Client: The target is the T9SS type A sorting domain-containing protein from a Rhodothermaceae bacterium.

Target sequence: MRGARTSIQRDPAEIPNGFTLSQNYPNPFNPQTKIEFEMKDGGFAKLKVYDVLGREVATLVDEHLAAGKYTATFNAANTLASGTYVYQLEVAGHRLSGKMMLVK

Starting nanobody, numbered sequentially: EVQLVESGGGLVQPGGSLRLSCAASGYTFSRYIMGWYRQAPGKGREFVAAILPDGSTEYADSVKGRFTISRDNSKNTVYLQMNSLRAEDTAVYYCAAVDENYFGEIYWGQGTQVTVSS

Predicted starting complex, target first:
């Protein structure tokens, strides 16, 4: 299903050793940053962005993905203020989080 | 069941101060991120300040240097000291709490009105 996700790309090379969520780059960012993650097993993945108090501001991934390495792109809406945002990956019972700073 | 109850809002002149309180009942929330949003008429809710379980704090740029967030875990209460108030600080202020393991599941207070007017 095509929908609300911004964009993801799969690295075709290797099956990862585990589930990981990398620090976004660039950080700080304006308005675009990339978030890399790895899945050693396939499963339903959710990658969402929140402000620091937990209000959801974007969904980047909400679909079943095969095992692999992925890059998601986040484009901050013009309405988002400068500040700290949290990105959280949920997959296969794992929850992984990172912090990123939007500086307009 | 967590209930968040704000108090301390009111009418104040520009340059004045107010202290908001948010008391939680029925639950210990020392492991929660606690904070404040505000909503001016006709606008969406905007982040104001947060205090994390480790005591670190975050502020919106518009309030840095003027507002101070703190918490007293023995009273299950978070405070927002608002100094040097300006007309643009006029809003309903909402207390919020979130467990960092369950982002997106926010507990909200009822809101308290702050009006800055000469």
């Amino acid at each position: 299903m095509r929908g609300a996700r911004t964009s993801i790309q799969r690295d075709p090379a290797e099956i990862p050793n585990g589930f990981t969520l990398s620090q976004n780059y660039p950080n700080p960012f304006n308005p675009q940053t990339k978030i890399e993650f790895e899945m050693k097993d396939g499963g339903f993945a959710k990658l969402k962005v929140y402000d620091v108090l937990g209000r959801e501001v974007a969904t980047l991934v909400d679909e079943h993905l095969a095992a692999g390495k992925y890059t998601a792109t986040f484009n901050a809406a013009n309405t988002l203020a400068s500040g700290t945002y949290v990105y959280q990956l949920e997959v296969a019972g794992h929850r992984l989080s990172g912090k990123m700073m939007l500086v307009k | 069941e967590v209930q968040l109850v704000e108090s301390g809002g009111g009418l104040v002149q520009p340059g004045g101060s107010l202290r908001l309180s948010c008391a939680a009942s029925g639950y210990t929330f020392s492991r929660y991120i606690m904070g404040w949003y505000r909503q001016a008429p006709g606008k969406g809710r905007e982040f104001v300040a947060a205090i994390l379980p480790d005591g670190s704090t975050e502020y919106a740029d518009s309030v840095k240097g003027r507002f101070t967030i703190s918490r007293d875990n023995s009273k299950n209460t978070v405070y927002l000291q608002m100094n040097s108030l300006r007309a643009e600080d006029t809003a309903v202020y909402y207390c919020a709490a979130v467990d960092e393991n369950y982002f997106g599941e926010i507990y909200w207070g009822q809101g308290t009105q702050v009006t800055v007017s000469s």

Consultant: All the structures and changes in binding discussed here are computed predictions, not experimental observations.

Client: What does p.Ala50Lys, in the binder's CDR2, do?

Consultant: The mutant is a far poorer predicted binder than the starting design, which remains the parent. Ala50 rests against target Leu53, and with lysine the model cannot place the binder reliably. A long, charged side chain probably fits badly where a methyl group meets a leucine.

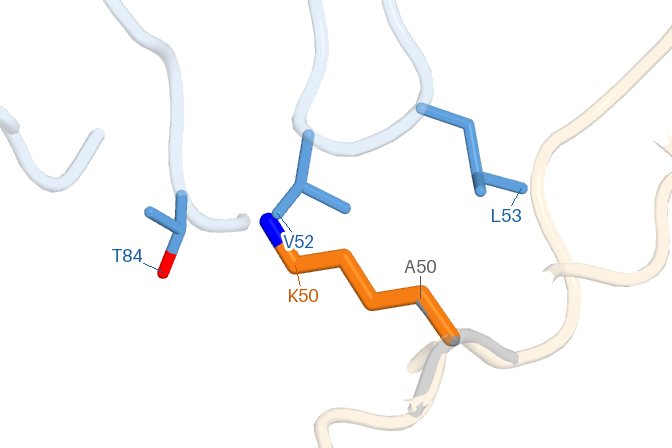
Binder edit p.Ala50Lys overlaid on the parent's pose near target Val52, Leu53 and Thr84, with the old side chain gray, the new one orange and target residues blue. Only one of the repeated predictions is pictured each time, with dashes for its possible hydrogen bonds; the text goes by what most predictions agree on, which may be fewer bonds.

Client: What about p.Phe103Tyr, in CDR3?

Consultant: It scores above the parent and replaces it. Either ring lies against target Tyr50, Gly54 and Val86. Tyrosine keeps the aromatic surface and adds a hydroxyl, but no new hydrogen bond appears, so the contacts don't explain the gain.

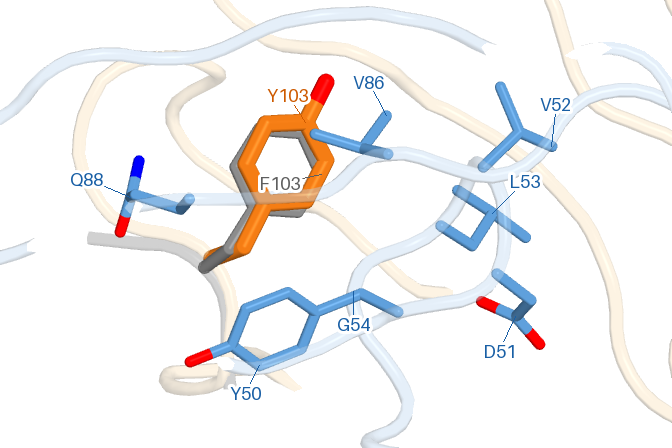
Binder edit p.Phe103Tyr with target Tyr50, Gly54, Val86 and Gln88.

Client: How does p.Glu58Asp + p.Tyr103Ile fare?

Consultant: It scores far below the parent. Glu58, in CDR2, touches target Val52 and hydrogen-bonds to target Thr84, while Tyr103 covers the patch around target Val86. The mutant has no dependable docking position. Aspartate may be too short to reach the threonine, and isoleucine lacks the broad ring, but the two effects can't be separated.

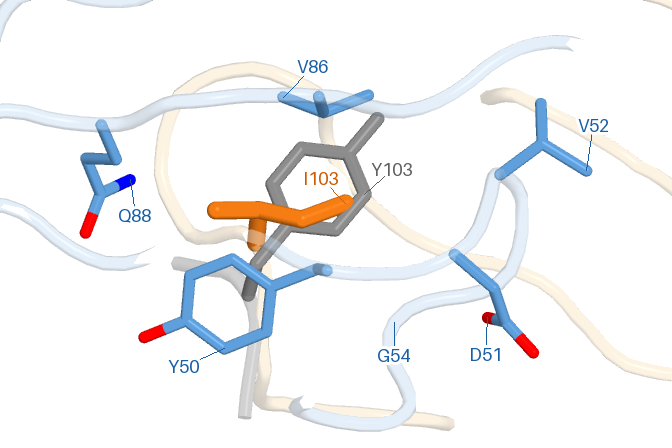
The binder's p.Tyr103Ile edit with target Tyr50, Gly54 and Val86.

Client: And p.Leu52Met + p.Asp99Arg, in CDR2 and CDR3?

Consultant: This is a better predicted binder, and both edits are carried forward. Binder Met52 touches target Val52 as the leucine did, and neither aspartate nor arginine at binder position 99 has a lasting contact. The gains are elsewhere: binder Tyr37 settles against target Asp51, binder Asn101 hydrogen-bonds to target Ser97, and binder Tyr102 forms a backbone hydrogen bond with target Gln88. CDR3 may sit differently, though neither edit can be credited alone.

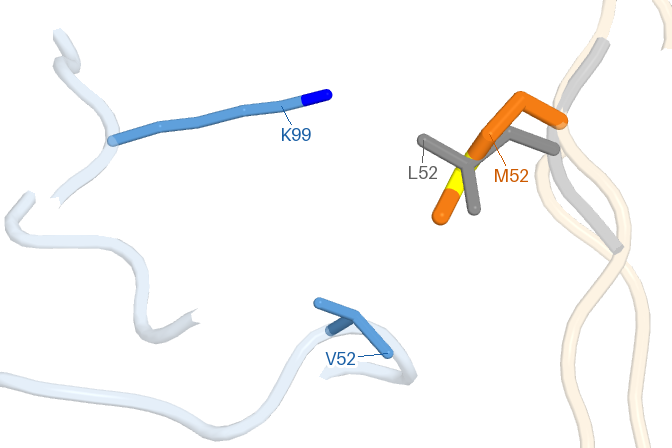
The binder's p.Leu52Met edit with target Val52 and Lys99.

Client: What happens with p.Tyr102Pro, in CDR3?

Consultant: The mutant is a much poorer predicted binder. Besides its backbone bond to target Gln88, Tyr102 leans on target Arg95, and with proline no convincing complex emerges. Proline removes the aromatic ring and the backbone NH and restricts the loop's shape, any of which could matter.

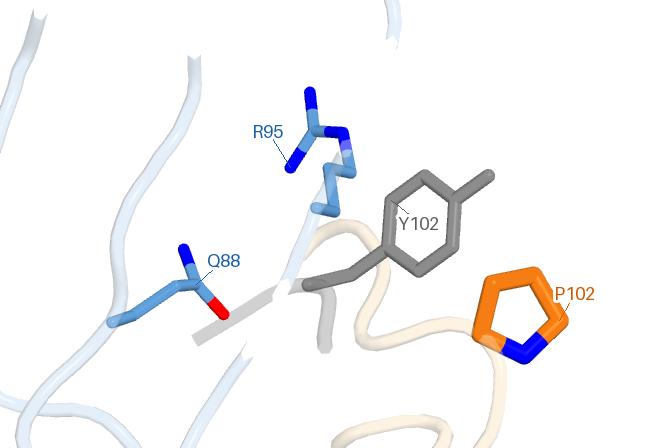
Binder edit p.Tyr102Pro overlaid on the parent's pose beside target Gln88 and Arg95.

Client: What of p.Val98Trp + p.Ile106Leu, both in CDR3?

Consultant: Together they score far below the parent. Val98 sits against target Leu53 and Gly54, and Ile106 against target Gly54 and Arg55. The mutant's placement is uncertain. Tryptophan is much the larger change and could crowd this target loop, although the leucine may contribute.

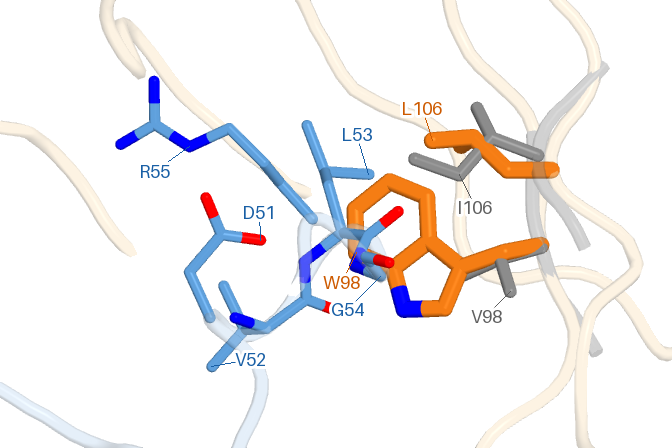
Binder edits p.Val98Trp + p.Ile106Leu overlaid on the parent's pose by target Leu53, Gly54 and Arg55.

Client: How about p.Met52Trp + p.Asn101Arg?

Consultant: That is a poorer predicted binder, so the parent stays. Binder Trp52 still touches target Val52. Arg101 keeps the backbone hydrogen bond to target Arg95 but loses asparagine's bond to target Ser97. Binder Glu58 gains a bond to the backbone of target Thr84 while leaving Val52, and binder Tyr103 no longer nestles against target Gln88. The lost contacts, or added positive charge near Arg95, may account for the drop.

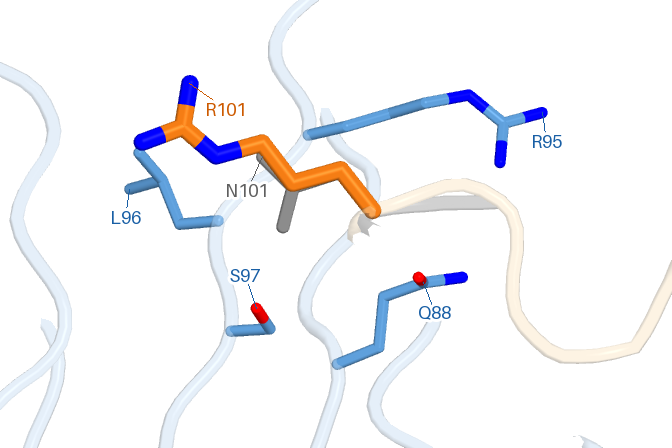
The binder's p.Asn101Arg edit with target Arg95, Leu96 and Ser97.

Client: What does p.Tyr102Leu do?

Consultant: It scores below the parent. Leucine still lies against target Arg95, but binder residues 102 and 103 both lose their backbone hydrogen bonds with target Gln88. Since leucine has the same backbone groups as tyrosine, the ring probably helps hold the loop where those bonds can form.

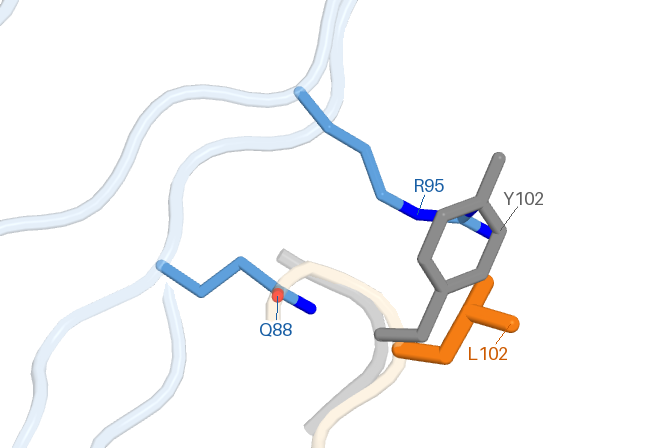
Binder edit p.Tyr102Leu with target Gln88 and Arg95.

Client: And p.Ile33Thr + p.Gly35Asp, in CDR1?

Consultant: The result is a far poorer predicted binder. Ile33 only grazes target Val52 and Leu53, and Gly35 just brushes Leu53, yet the mutant finds no reliable binding position. Polar groups, especially a charge where there was no side chain, may be unwelcome beside these nonpolar residues.

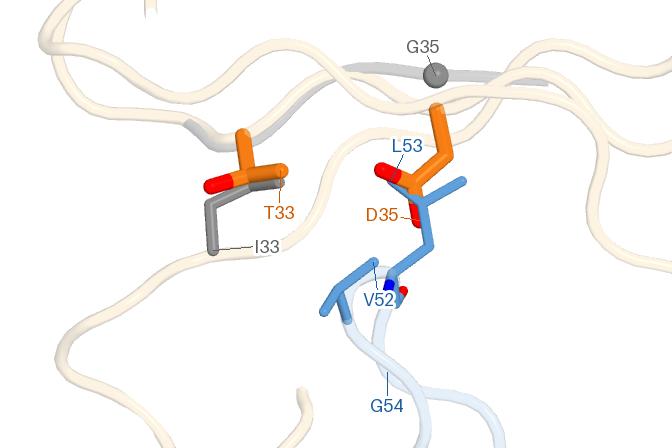
Binder edits p.Ile33Thr + p.Gly35Asp overlaid on the parent's pose near target Val52, Leu53 and Gly54.

Client: Where does p.Asn101Leu + p.Ile106Gly land?

Consultant: It scores above the parent, and both edits are kept. Leu101 retains the backbone bond to target Arg95 and trades the hydrogen bond to Ser97 for close contact along target Arg95, Leu96 and Ser97. Gly106 gives up isoleucine's contacts with target Gly54 and Arg55. Binder Ala96 now meets target Leu53, while binder Glu58 leaves target Val52. Leucine covering the strand is a plausible source of the gain, but glycine might also let the loop relax.

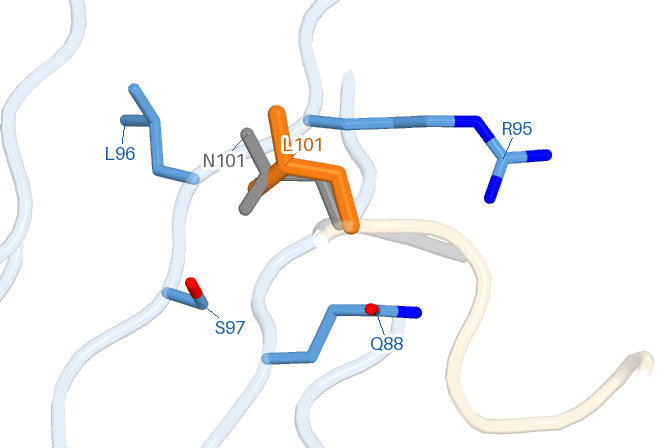
The binder's p.Asn101Leu edit with target Arg95, Leu96 and Ser97.

Client: What about p.Gly35Ile + p.Glu58Asn?

Consultant: This mutant scores well below the parent, a large drop. Gly35 lies at the fringe of target Leu53 and Glu58 hydrogen-bonds to target Thr84, whereas the mutant can't be docked with confidence. Both replacements seen at 35 add bulk and both at 58 shorten the side chain, so space and reach may matter, but each came with another edit.

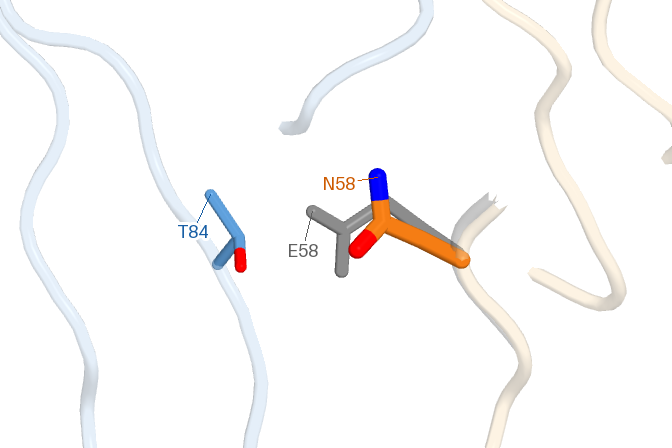
The binder's p.Glu58Asn edit overlaid on the parent's pose beside target Thr84.

Client: How does p.Leu101Ile + p.Tyr103Ile compare?

Consultant: It is a poorer predicted binder than the parent. Ile101 keeps the backbone bond to target Arg95 but loses leucine's fit along that strand, perhaps because it branches closer to the backbone. Ile103 still touches target Tyr50, Gly54, Val86 and Gln88, but no longer Val52, and binder residues 102 and 103 lose their backbone bonds to Gln88. A new salt bridge from binder Glu100 to target Lys99, and a bond from binder Glu58 to the backbone of target Thr84, evidently don't compensate.

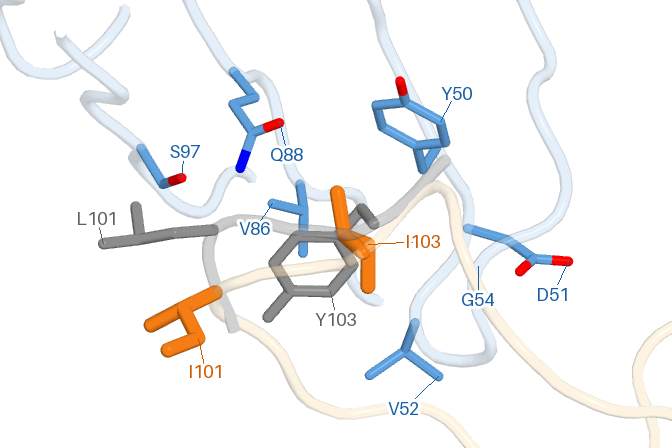
Binder edits p.Leu101Ile + p.Tyr103Ile with target Tyr50, Val86, Gln88 and Ser97.

Client: And p.Glu100Gln + p.Leu101Glu, in CDR3?

Consultant: The pair scores below the parent. Binder position 100 has no persistent contact either way. Glu101 keeps the backbone bond to target Arg95, but forms no salt bridge with it and loses leucine's contacts along the strand. Binder Tyr102 loses its bond to target Gln88, and Tyr103 eases away from target Gly54 and Gln88, although binder Trp108 gains contact with target Arg55. A nearby arginine, it seems, is not enough to make an acid useful.

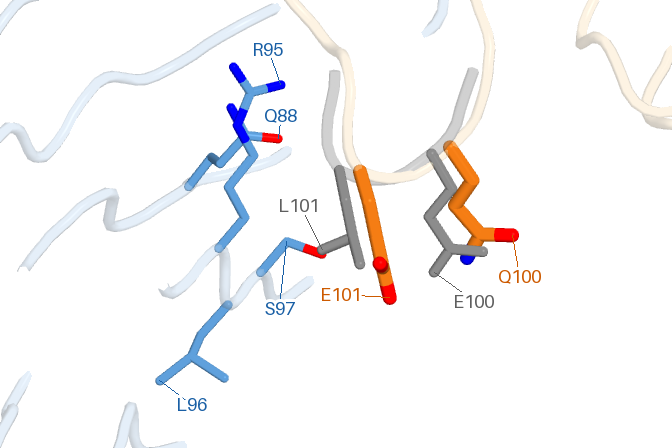
Binder edits p.Glu100Gln + p.Leu101Glu with target Gln88, Arg95, Leu96 and Ser97.

Client: What comes of p.Tyr102Glu + p.Gly104Leu?

Consultant: A much poorer predicted binder. Glu102 holds neither of tyrosine's partners, target Gln88 and Arg95. Gly104, in CDR3, only skims target Tyr50 and Gly54, while leucine presses against Tyr50. The binder appears to shift: its Ile33 gains contact with target Val52, and its Glu58 with target Gly83 and the Thr84 backbone. Meanwhile binder Arg45 and Leu101 lose their backbone bonds to target Arg55 and Arg95 respectively, and binder Val98 leaves target Gly54. Either the missing ring or the added bulk could displace it.

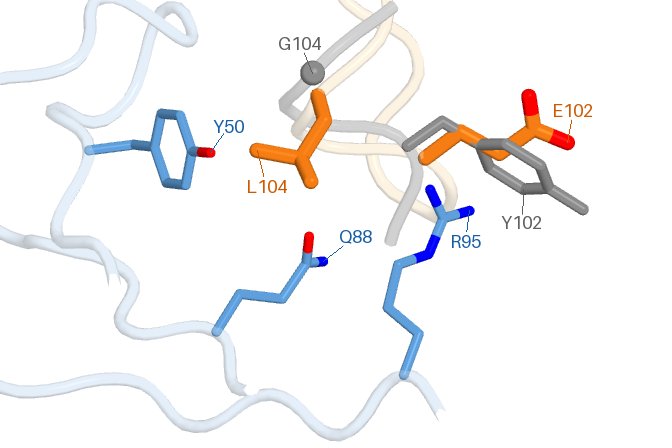
Binder edits p.Tyr102Glu + p.Gly104Leu near target Tyr50, Gln88 and Arg95, with the parent overlaid on the mutant's pose.

Client: What about p.Val98Trp + p.Tyr102Glu?

Consultant: It scores far below the parent. The edits replace the valine against target Leu53 and Gly54 and the tyrosine engaging target Gln88 and Arg95, and no trustworthy arrangement results. Each also appeared in an earlier mutant with a large drop, which casts suspicion on both without isolating either.

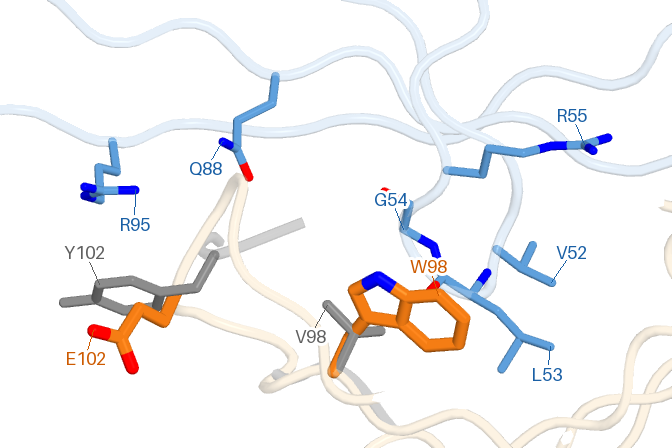
Binder edits p.Val98Trp + p.Tyr102Glu overlaid on the parent's pose near target Leu53, Gly54, Gln88 and Arg95.

Client: How does p.Leu101Val + p.Tyr103Arg do?

Consultant: This is a far poorer predicted binder. Val101 leaves the strand at target Arg95 for target Val52, Gly54 and Val86, where Tyr103 used to sit. Arg103 ends up near target Arg95, where like charges should repel. Binder Tyr37 loses its bond to the backbone of target Arg55, and binder Ala96 and Val98 lose target Leu53 and Gly54 respectively. Binder Tyr102 gains side contact with target Gln88 and binder Glu58 bonds to the Thr84 backbone, but the interface looks rearranged, possibly because arginine suits the largely nonpolar patch badly.

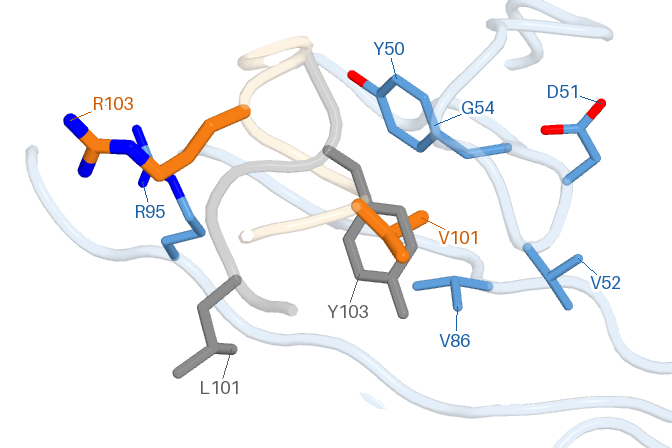
Binder edits p.Leu101Val + p.Tyr103Arg near target Val52, Gly54, Val86 and Arg95, with the parent overlaid on the mutant's pose.

Client: And p.Ile33Gly + p.Leu101Met?

Consultant: The mutant scores far below the parent. Ile33 lightly touches target Val52 and Leu53, and Leu101 lines target Arg95, Leu96 and Ser97. With both changed, the model settles on no clear complex. Methionine is the milder swap, and both mutants lacking Ile33 drop sharply, so that isoleucine may matter more than its light contact suggests. Neither mutant isolates it, though.

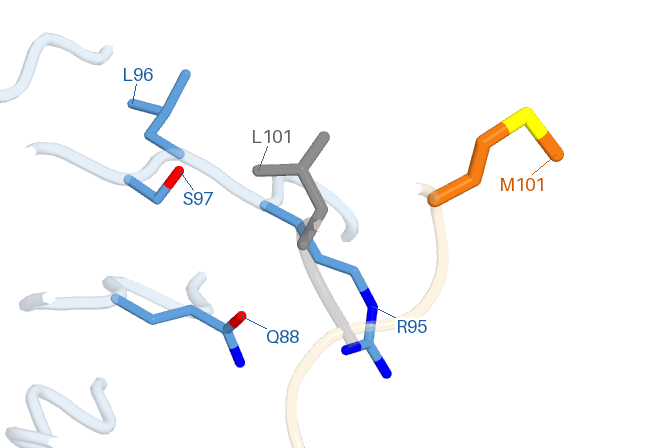
The binder's p.Leu101Met edit overlaid on the parent's pose by target Arg95, Leu96 and Ser97.

Client: Which design is best overall?

Consultant: The one carrying p.Leu52Met + p.Asp99Arg + p.Asn101Leu + p.Phe103Tyr + p.Ile106Gly. It is a far better predicted binder than the starting nanobody, and its interface is modelled with confidence.

Its sequence is: EVQLVESGGGLVQPGGSLRLSCAASGYTFSRYIMGWYRQAPGKGREFVAAIMPDGSTEYADSVKGRFTISRDNSKNTVYLQMNSLRAEDTAVYYCAAVRELYYGEGYWGQGTQVTVSS

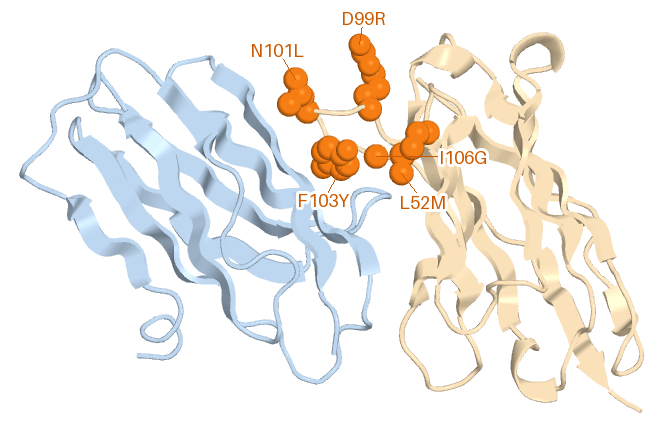
The whole final complex, with the target pale blue, the binder pale orange and side chains that differ from the start as orange spheres.

Client: What does this target want from a binder?

Consultant: The predictions favor a close, mostly nonpolar fit around the target loop from Asp51 to Arg55. Binder Tyr37, Phe47, Ala50, Ala96 and Val98 surround target Leu53. Polar anchors flank it: binder Tyr37 bonds to target Asp51 and the Arg55 backbone, binder Arg45 makes a backbone bond with Arg55, and binder Glu58 reaches target Thr84.

On the target's strands, they favor binder Leu101 along Arg95 to Ser97, Tyr102 against Arg95, and Tyr103 over Tyr50 and Val86, with both tyrosines making backbone bonds to Gln88. Binder Glu105 adds a salt bridge to Arg95.

They disfavor lysine at binder position 50, and proline or leucine at 102. Less certainly, because the edits came in pairs, they argue against bulk at binder positions 35, 98 and 104, shorter side chains at 33 and 58, and charged or beta-branched residues at 101 and 103.